# Interface edits in a minibinder against a HicB-like antitoxin

Target, a bacterial HicB-like antitoxin domain-containing protein: MKYAYPAIFTPIEDGMFDVKVPDLPGCRTFGTNLADAVFMAEDAASMWLWDAENKKEPIPAATEVPQVESPQFVSIVAADTDEYRRRNDSRAVKKTLTLPSWLNARAEQAGVNFSQVLQEALKERLGVQ

Starting minibinder, 77 residues: MKKEKLMFLARANGPMYFDFDGKDFKIELSGKSAEEIAKDVVKAMKEKLGEKYDIEATAKLNGENVTITIYFYEKEQ

The two are predicted to dock like this:
Amino acid sequence: MKYAYPAIFTPIEDGMFDVKVPDLPGCRTFGTNLADAVFMAEDAASMWLWDAENKKEPIPAATEVPQVESPQFVSIVAADTDEYRRRNDSRAVKKTLTLPSWLNARAEQAGVNFSQVLQEALKERLGVQ
Amino acid sequence: MKKEKLMFLARANGPMYFDFDGKDFKIELSGKSAEEIAKDVVKAMKEKLGEKYDIEATAKLNGENVTITIYFYEKEQ
Repeated sequence: MKYAYPAIFTPIEDGMFDVKVPDLPGCRTFGTNLADAVFMAEDAASMWLWDAENKKEPIPAATEVPQVESPQFVSIVAADTDEYRRRNDSRAVKKTLTLPSWLNARAEQAGVNFSQVLQEALKERLGVQ
Repeated sequence: MKKEKLMFLARANGPMYFDFDGKDFKIELSGKSAEEIAKDVVKAMKEKLGEKYDIEATAKLNGENVTITIYFYEKEQ
């Protein structure tokens, strides 16, 4: 799923930035510079939302951009839970399937790793790495 | 007893900086395991907030980043 939320950036020591996403309770990160903070904010929002999706919890709606006082500022951050899963959730799941008996016999004789072959075929079909 | 949660994303080989309940925290994460990071976070927070909160944390390393989940239990005083 793709999302967007306002995030509050607060400059702190040594050019670093603290980041809060007020619509996502408890979602926090920081960056060592502005560019780092922007990318860390995307990852933090994605992580929070990924956790909520997995638990089937309600996804908060984005609200209006909050008003903040200098030196704080607000920017809109993107989040992508499908991309987050691809990078961060490699848990195995079991699938039960059937094969024609002649094909199974030939695969076993050849020492085929069925799980590896299936994963390779799925990645190719879905255009993923 | 209410259980509140903070989900913090940080770089595993750098500092972690945040503020909570009017206190600032800076914790070095470089060269530490997930268990050591969680322990250090709890220790640092208890030093400043241990009278107000019971604090627990877990951490998970994932490549260049660490996810730190902090649970807070406000003490009734």

The site combined a target strand, which carried Arg28, Thr29 and Phe30, with a helical surface where Met40, Ala44 and Met47 lay among the acidic Asp36, Asp43 and Asp51. In the starting design, the binder's first strand paired with the target through backbone hydrogen bonds from its Met7 and Leu9, whose side chains rested on the helical surface.

All structures and binding outcomes described here were computed, and none was measured. Each trial was built on and compared with the best design up to that point, called the reference.

## Trial 1: F8S and K26P

Binder Phe8, on the first strand, lay against target Arg28, Thr29 and Phe30, while Lys26, on the third, had no lasting contact with the target. Changing them to serine and proline sharply decreased predicted affinity, and no reliable bound structure emerged. Serine may have left too little packing surface, or proline may have distorted the binder's sheet, but the trial could not separate the two.

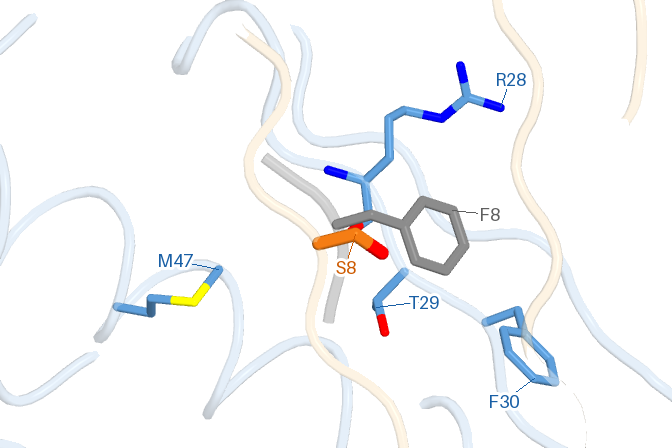
F8S beside target Arg28, Thr29 and Phe30, with the old side chain in gray, the new one in orange and target residues in blue. The close-ups each come from a single predicted structure, whose polar contacts are dashed; the description keeps to bonds found in a majority of the models.

## Trial 2: L9A and M16R

Binder Leu9 sat among target Met40, Asp43, Ala44 and Met47, and binder Met16, on the second strand, only grazed target Phe30. The calculation strongly disfavored alanine and arginine in their places, leaving the binder's placement uncertain. Shortening Leu9 probably opened a gap against the helix, although the new charge at position 16 could also have contributed.

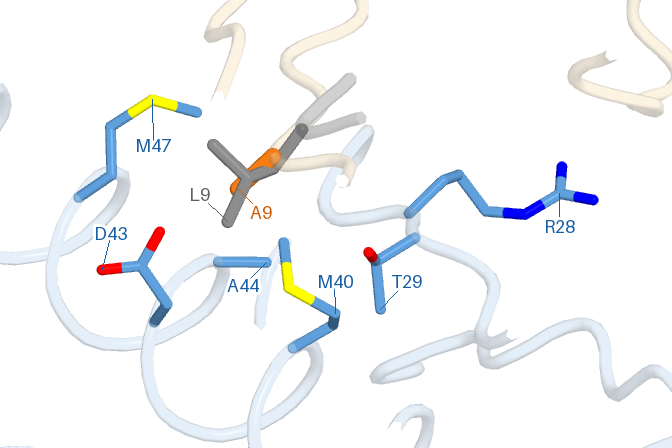
L9A among target Met40, Asp43, Ala44 and Met47.

## Trial 3: P15Y and Y17V

On the binder's second strand, Pro15 brushed target Phe30, and Tyr17 rested on target Ile12 and Phe30. With tyrosine at 15 and valine at 17, predicted affinity was essentially unchanged, so the reference stayed. Tyr15 reached target Met16 and Phe30, and Val17 kept its predecessor's partners. Elsewhere, binder Asn62 gained a hydrogen bond to the target Asn88 backbone, while binder Lys5 lost its salt bridge to Asp51. These gains and losses may have balanced.

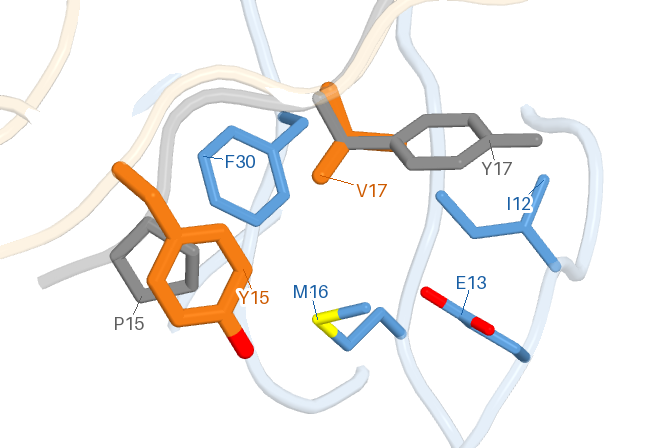
P15Y and Y17V near target Ile12, Glu13, Met16 and Phe30.

## Trial 4: M16V

Binder Met16, with its marginal contact to target Phe30, was changed to valine alone. This edit was predicted to weaken binding. Val16 settled against Phe30, but binder Phe8 lost contact with target Thr29 and Phe30, suggesting that the branched side chain gained its contact at a neighbor's expense.

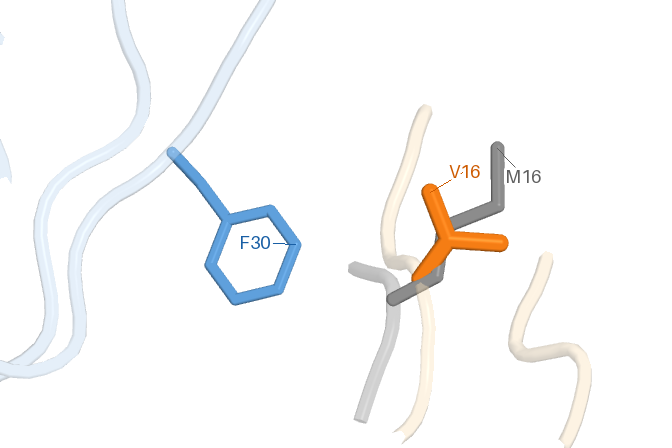
M16V beside target Phe30.

## Trial 5: R11E

Arg11, on the binder's first strand, formed a salt bridge with target Asp36 and leaned on Met40. When glutamate reversed its charge, predicted affinity decreased. Glu11 still touched Met40 but placed a negative charge near Asp36, and binder Tyr17 lost contact with target Ile12. Repulsion in place of attraction was the likely cause.

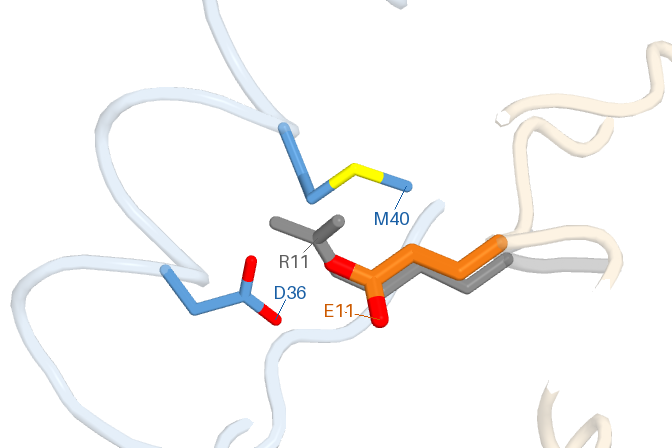
R11E with target Asp36 and Met40.

## Trial 6: R11Q

Neutral glutamine next replaced binder Arg11 opposite target Asp36 and Met40. The calculation disfavored the change. Gln11 hydrogen-bonded to Asp36 and kept the Met40 contact, which implied that avoiding repulsion was not enough and that a neutral hydrogen bond was worth less here than arginine's salt bridge.

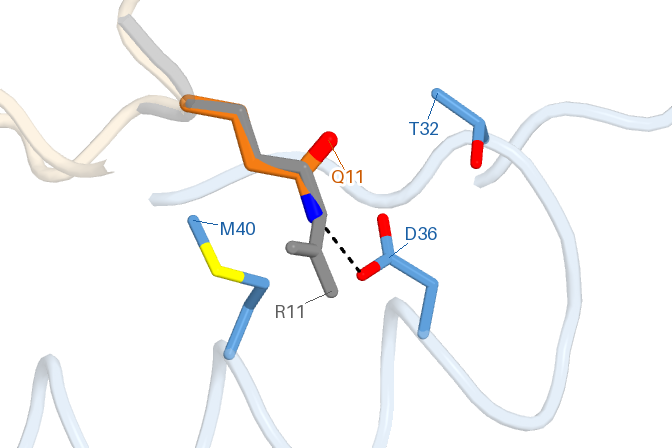
R11Q near target Thr32, Asp36 and Met40.

## Trial 7: R11Y and D19E

Tyrosine replaced binder Arg11, the partner of target Asp36, and glutamate replaced Asp19 on the second strand. Asp19 had formed a salt bridge and a backbone hydrogen bond with target Arg28, close to the like-charged target Asp18. Together the edits were predicted to weaken binding.

Tyr11 hydrogen-bonded to Asp36 and touched Met40, while Glu19 kept only the backbone bond. Binder Lys5 also parted from target Asp51 and Lys55. The lost salt bridges plausibly outweighed any relief from like charges, though neither edit was isolated.

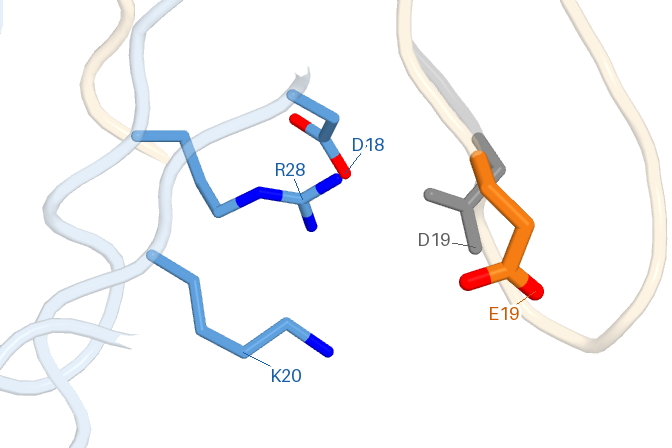
D19E with target Asp18, Lys20 and Arg28.

## Trial 8: L9F

Binder Leu9, seated on target Met40, Asp43, Ala44 and Met47, was enlarged to phenylalanine. Predicted affinity decreased. Phe9 kept the same partners and backbone hydrogen bonds, while binder Phe8 lost contact with target Phe30. The rigid ring may have shifted the strand, but its own contacts did not explain the result.

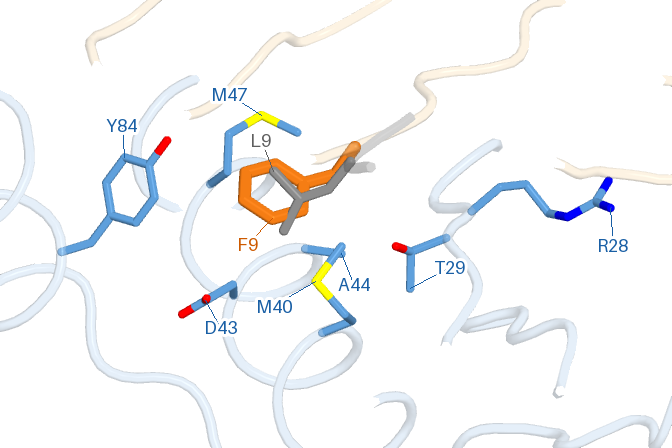
L9F among target Met40, Asp43, Ala44, Met47 and Tyr84.

## Trial 9: F8I and T67I

Isoleucine replaced both binder Phe8, which covered target Arg28, Thr29 and Phe30, and binder Thr67, which met target Met47 from the fifth strand. The pair was favored by the calculation and became the reference.

Ile8 touched only Arg28, and Ile67 remained on Met47, so broader contact did not account for the gain. Isoleucine's branching near the backbone suits a strand and may have steadied position 8, while at 67 it offered methionine a more hydrophobic partner than threonine. Either edit could have been responsible.

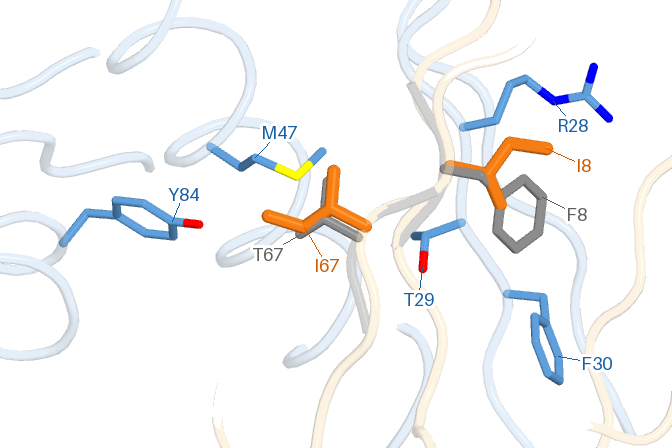
F8I and T67I with target Arg28, Thr29, Phe30 and Met47.

## Trial 10: N62Q

Asn62, on the binder's fourth strand, hydrogen-bonded to target Asn88. Lengthening it to glutamine was predicted to strengthen binding, and the edit joined the reference. Gln62 hydrogen-bonded to target Tyr84 instead and lay against both Tyr84 and Asn88. The extra methylene probably let the amide reach further while adding packing surface.

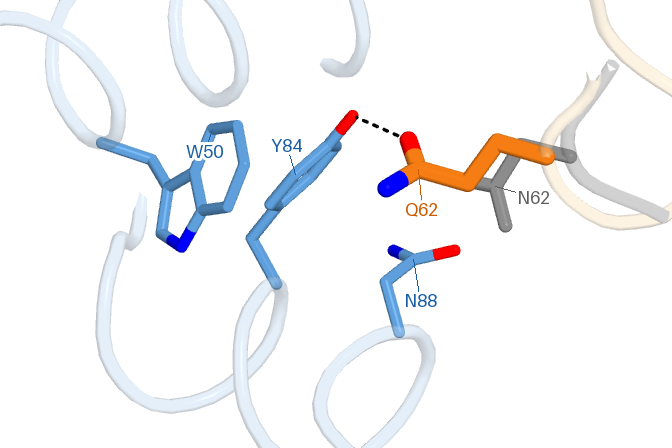
N62Q near target Trp50, Tyr84 and Asn88.

## Trial 11: L9R and N65F

Binder Leu9, on target Met40, Asp43, Ala44 and Met47, became arginine. Binder Asn65, which skimmed Met40 and Asp43 from the fifth strand, became phenylalanine. Predicted affinity increased, and both edits were carried forward.

Arg9 kept the backbone bonds and the packing on Asp43, Ala44 and Met47. It added a salt bridge with Asp43, packing on target Tyr84, and hydrogen bonds to Tyr84 and Asn88. Phe65 covered target Phe39 and Met40, the latter no longer touched by position 9. Binder Ile67 also reached target Trp50, while binder Lys5 lost its salt bridge to Asp51. The edits may have been complementary, with arginine serving the polar groups and phenylalanine the hydrophobic ones, but neither was tested alone.

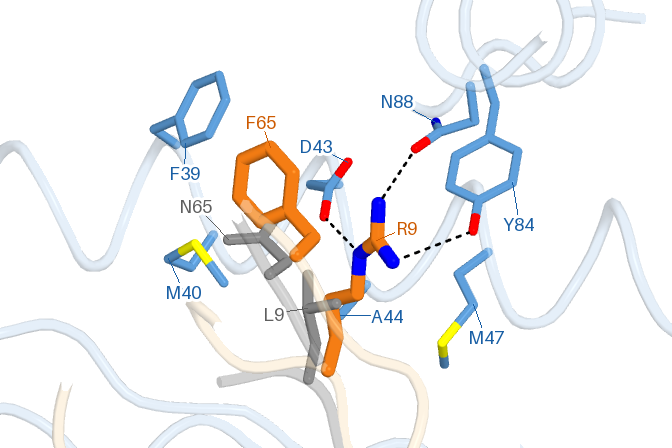
L9R and N65F with target Phe39, Met40, Asp43, Tyr84 and Asn88.

## Trial 12: I8L and R11K

Leucine replaced binder Ile8, which touched target Arg28, and lysine replaced binder Arg11, which engaged target Asp36 and Met40. The pair was predicted to weaken binding greatly, and the complex could not be modelled with confidence. Hydrophobicity and charge were conserved, so shape probably mattered: leucine favors strands less than isoleucine does, and lysine lacks arginine's broad hydrogen-bonding group. The share of each edit remained unknown.

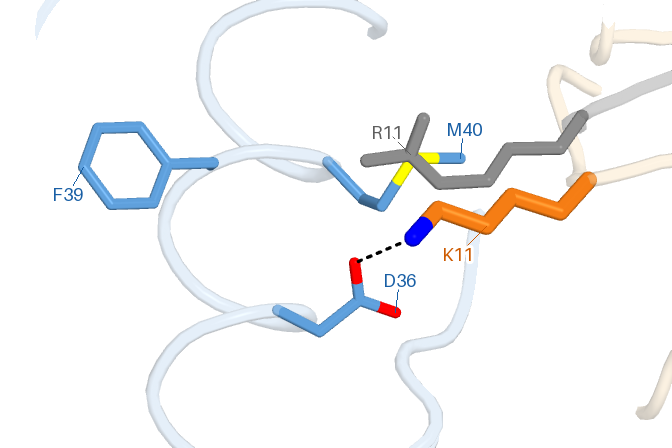
R11K beside target Asp36, Phe39 and Met40.

## Trial 13: K60R and Q62K

On the binder's fourth strand, Lys60 lightly touched target Trp50, and Gln62 hydrogen-bonded to target Tyr84. With arginine at 60 and lysine at 62, predicted affinity decreased steeply. No dependable binding arrangement remained to inspect. Trading the amide for a positive charge near binder Arg9 was one possible cause, but K60R could not be excluded.

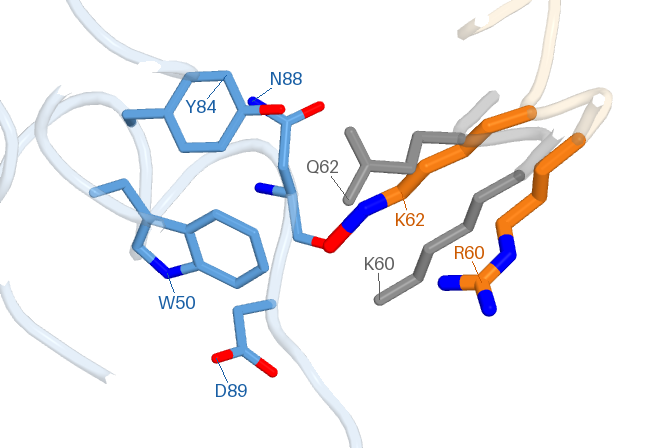
K60R and Q62K near target Trp50, Tyr84, Asn88 and Asp89.

## Trial 14: L6A and R9P

Binder Leu6, resting on target Arg28, became alanine. Proline replaced binder Arg9, which made backbone bonds with target Arg28 and Thr29 and reached Asp43, Tyr84 and Asn88. The calculation heavily disfavored this combination and found no convincing complex. Proline lacks a backbone amide hydrogen, so it probably disrupted strand pairing as well as removing arginine's contacts. Trimming Leu6 may have added to the loss.

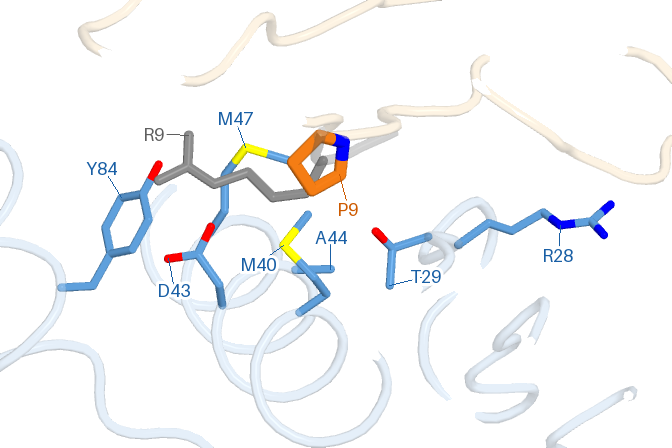
R9P with target Arg28, Thr29, Asp43 and Tyr84.

## Trial 15: R9F and K60W

Aromatic residues replaced binder Arg9, the partner of target Asp43, Tyr84 and Asn88, and binder Lys60, at the fringe of target Trp50. A large decrease in predicted affinity followed.

Phe9 retained the backbone bonds and lay on the helix, but lost the salt bridge and the hydrogen bonds to Tyr84 and Asn88. Trp60 settled on Trp50, and binder Tyr17 traded target Asp18 for target Met16. Binder Leu6 and Phe65 lost target Arg28 and Phe39, respectively. The new packing apparently could not replace arginine's polar contacts, although Trp60 may have carried its own cost.

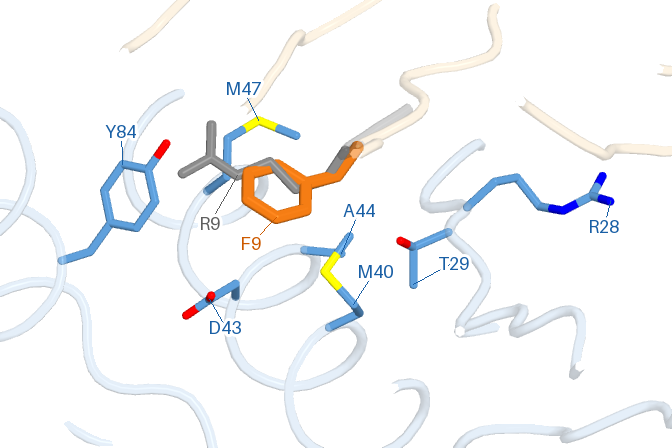
R9F among target Met40, Asp43, Ala44, Met47 and Tyr84.

## Trial 16: I8F

Binder Ile8, in contact with target Arg28 alone, was returned to the original phenylalanine. The reversal was predicted to weaken binding. Phe8 again spanned Arg28, Thr29 and Phe30, but binder Leu6 lost target Arg28, binder Tyr17 lost target Asp18, and binder Asp19 lost a salt bridge with target Lys20. This single edit showed a computed preference for isoleucine in this background, perhaps because the ring displaced its neighbors.

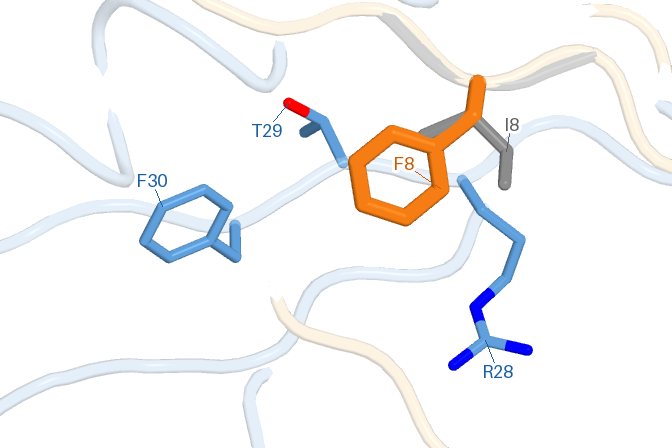
I8F beside target Arg28, Thr29 and Phe30.

## Trial 17: R11S

Binder Arg11, bridging to target Asp36 and lying along Met40, was shortened to serine. The edit was strongly disfavored by the calculation, which could no longer place the binder reliably. Being short and uncharged, serine probably gave up both the salt bridge and the Met40 packing that glutamate, glutamine and tyrosine had retained in an earlier reference.

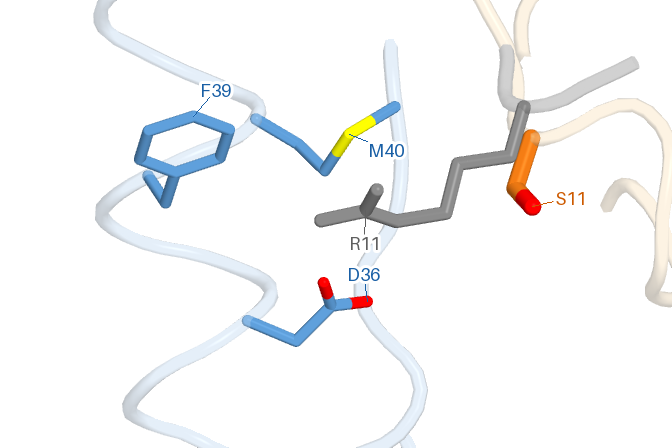
R11S near target Asp36, Phe39 and Met40.

## The design with F8I, L9R, N62Q, N65F and T67I

The best design overall was the reference established in trial 11: MKKEKLMIRARANGPMYFDFDGKDFKIELSGKSAEEIAKDVVKAMKEKLGEKYDIEATAKLQGEFVIITIYFYEKEQ

Its predicted affinity was far higher than that of the starting design, and its interface was modelled with confidence.

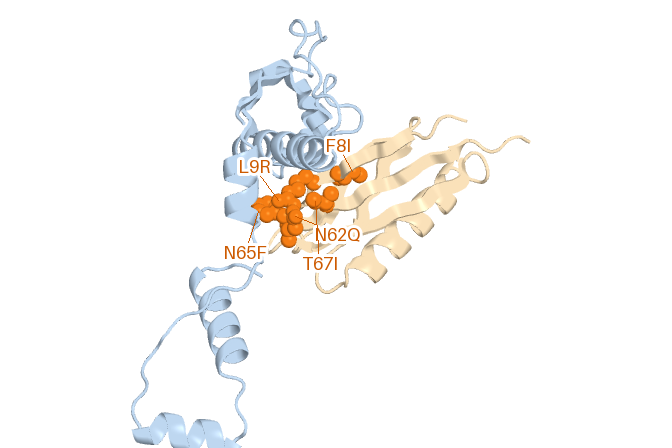
The whole final complex, with the target in pale blue, the binder in pale orange and side chains that differ from the start as orange spheres.

## What the predictions favored

The predictions favored a binder whose first strand paired with target Gly26, Arg28 and Thr29 through positions 7 and 9, with binder Met7 lying on target Met47 and Trp48. Arginines at binder positions 9 and 11 suited the partly acidic helical surface, pairing with target Asp43 and Asp36 while their long side chains packed against methionines. Arg9 was favored in company with Phe65, which covered target Phe39 and Met40. Isoleucine was preferred to phenylalanine at binder position 8, and glutamine to asparagine at 62, within reach of target Tyr84. Binder Ile67 lay on target Met47 and Trp50, though its separate value was untested.

The calculations argued against replacing binder Arg11, and against phenylalanine at 9 or valine at 16. Paired edits that put proline in a strand, small residues at 8 or 9, or lysine at 62 were also disfavored, with less certainty about the cause. A side chain that gained contacts while its neighbors lost theirs, as at positions 8 and 16, could still lower predicted affinity.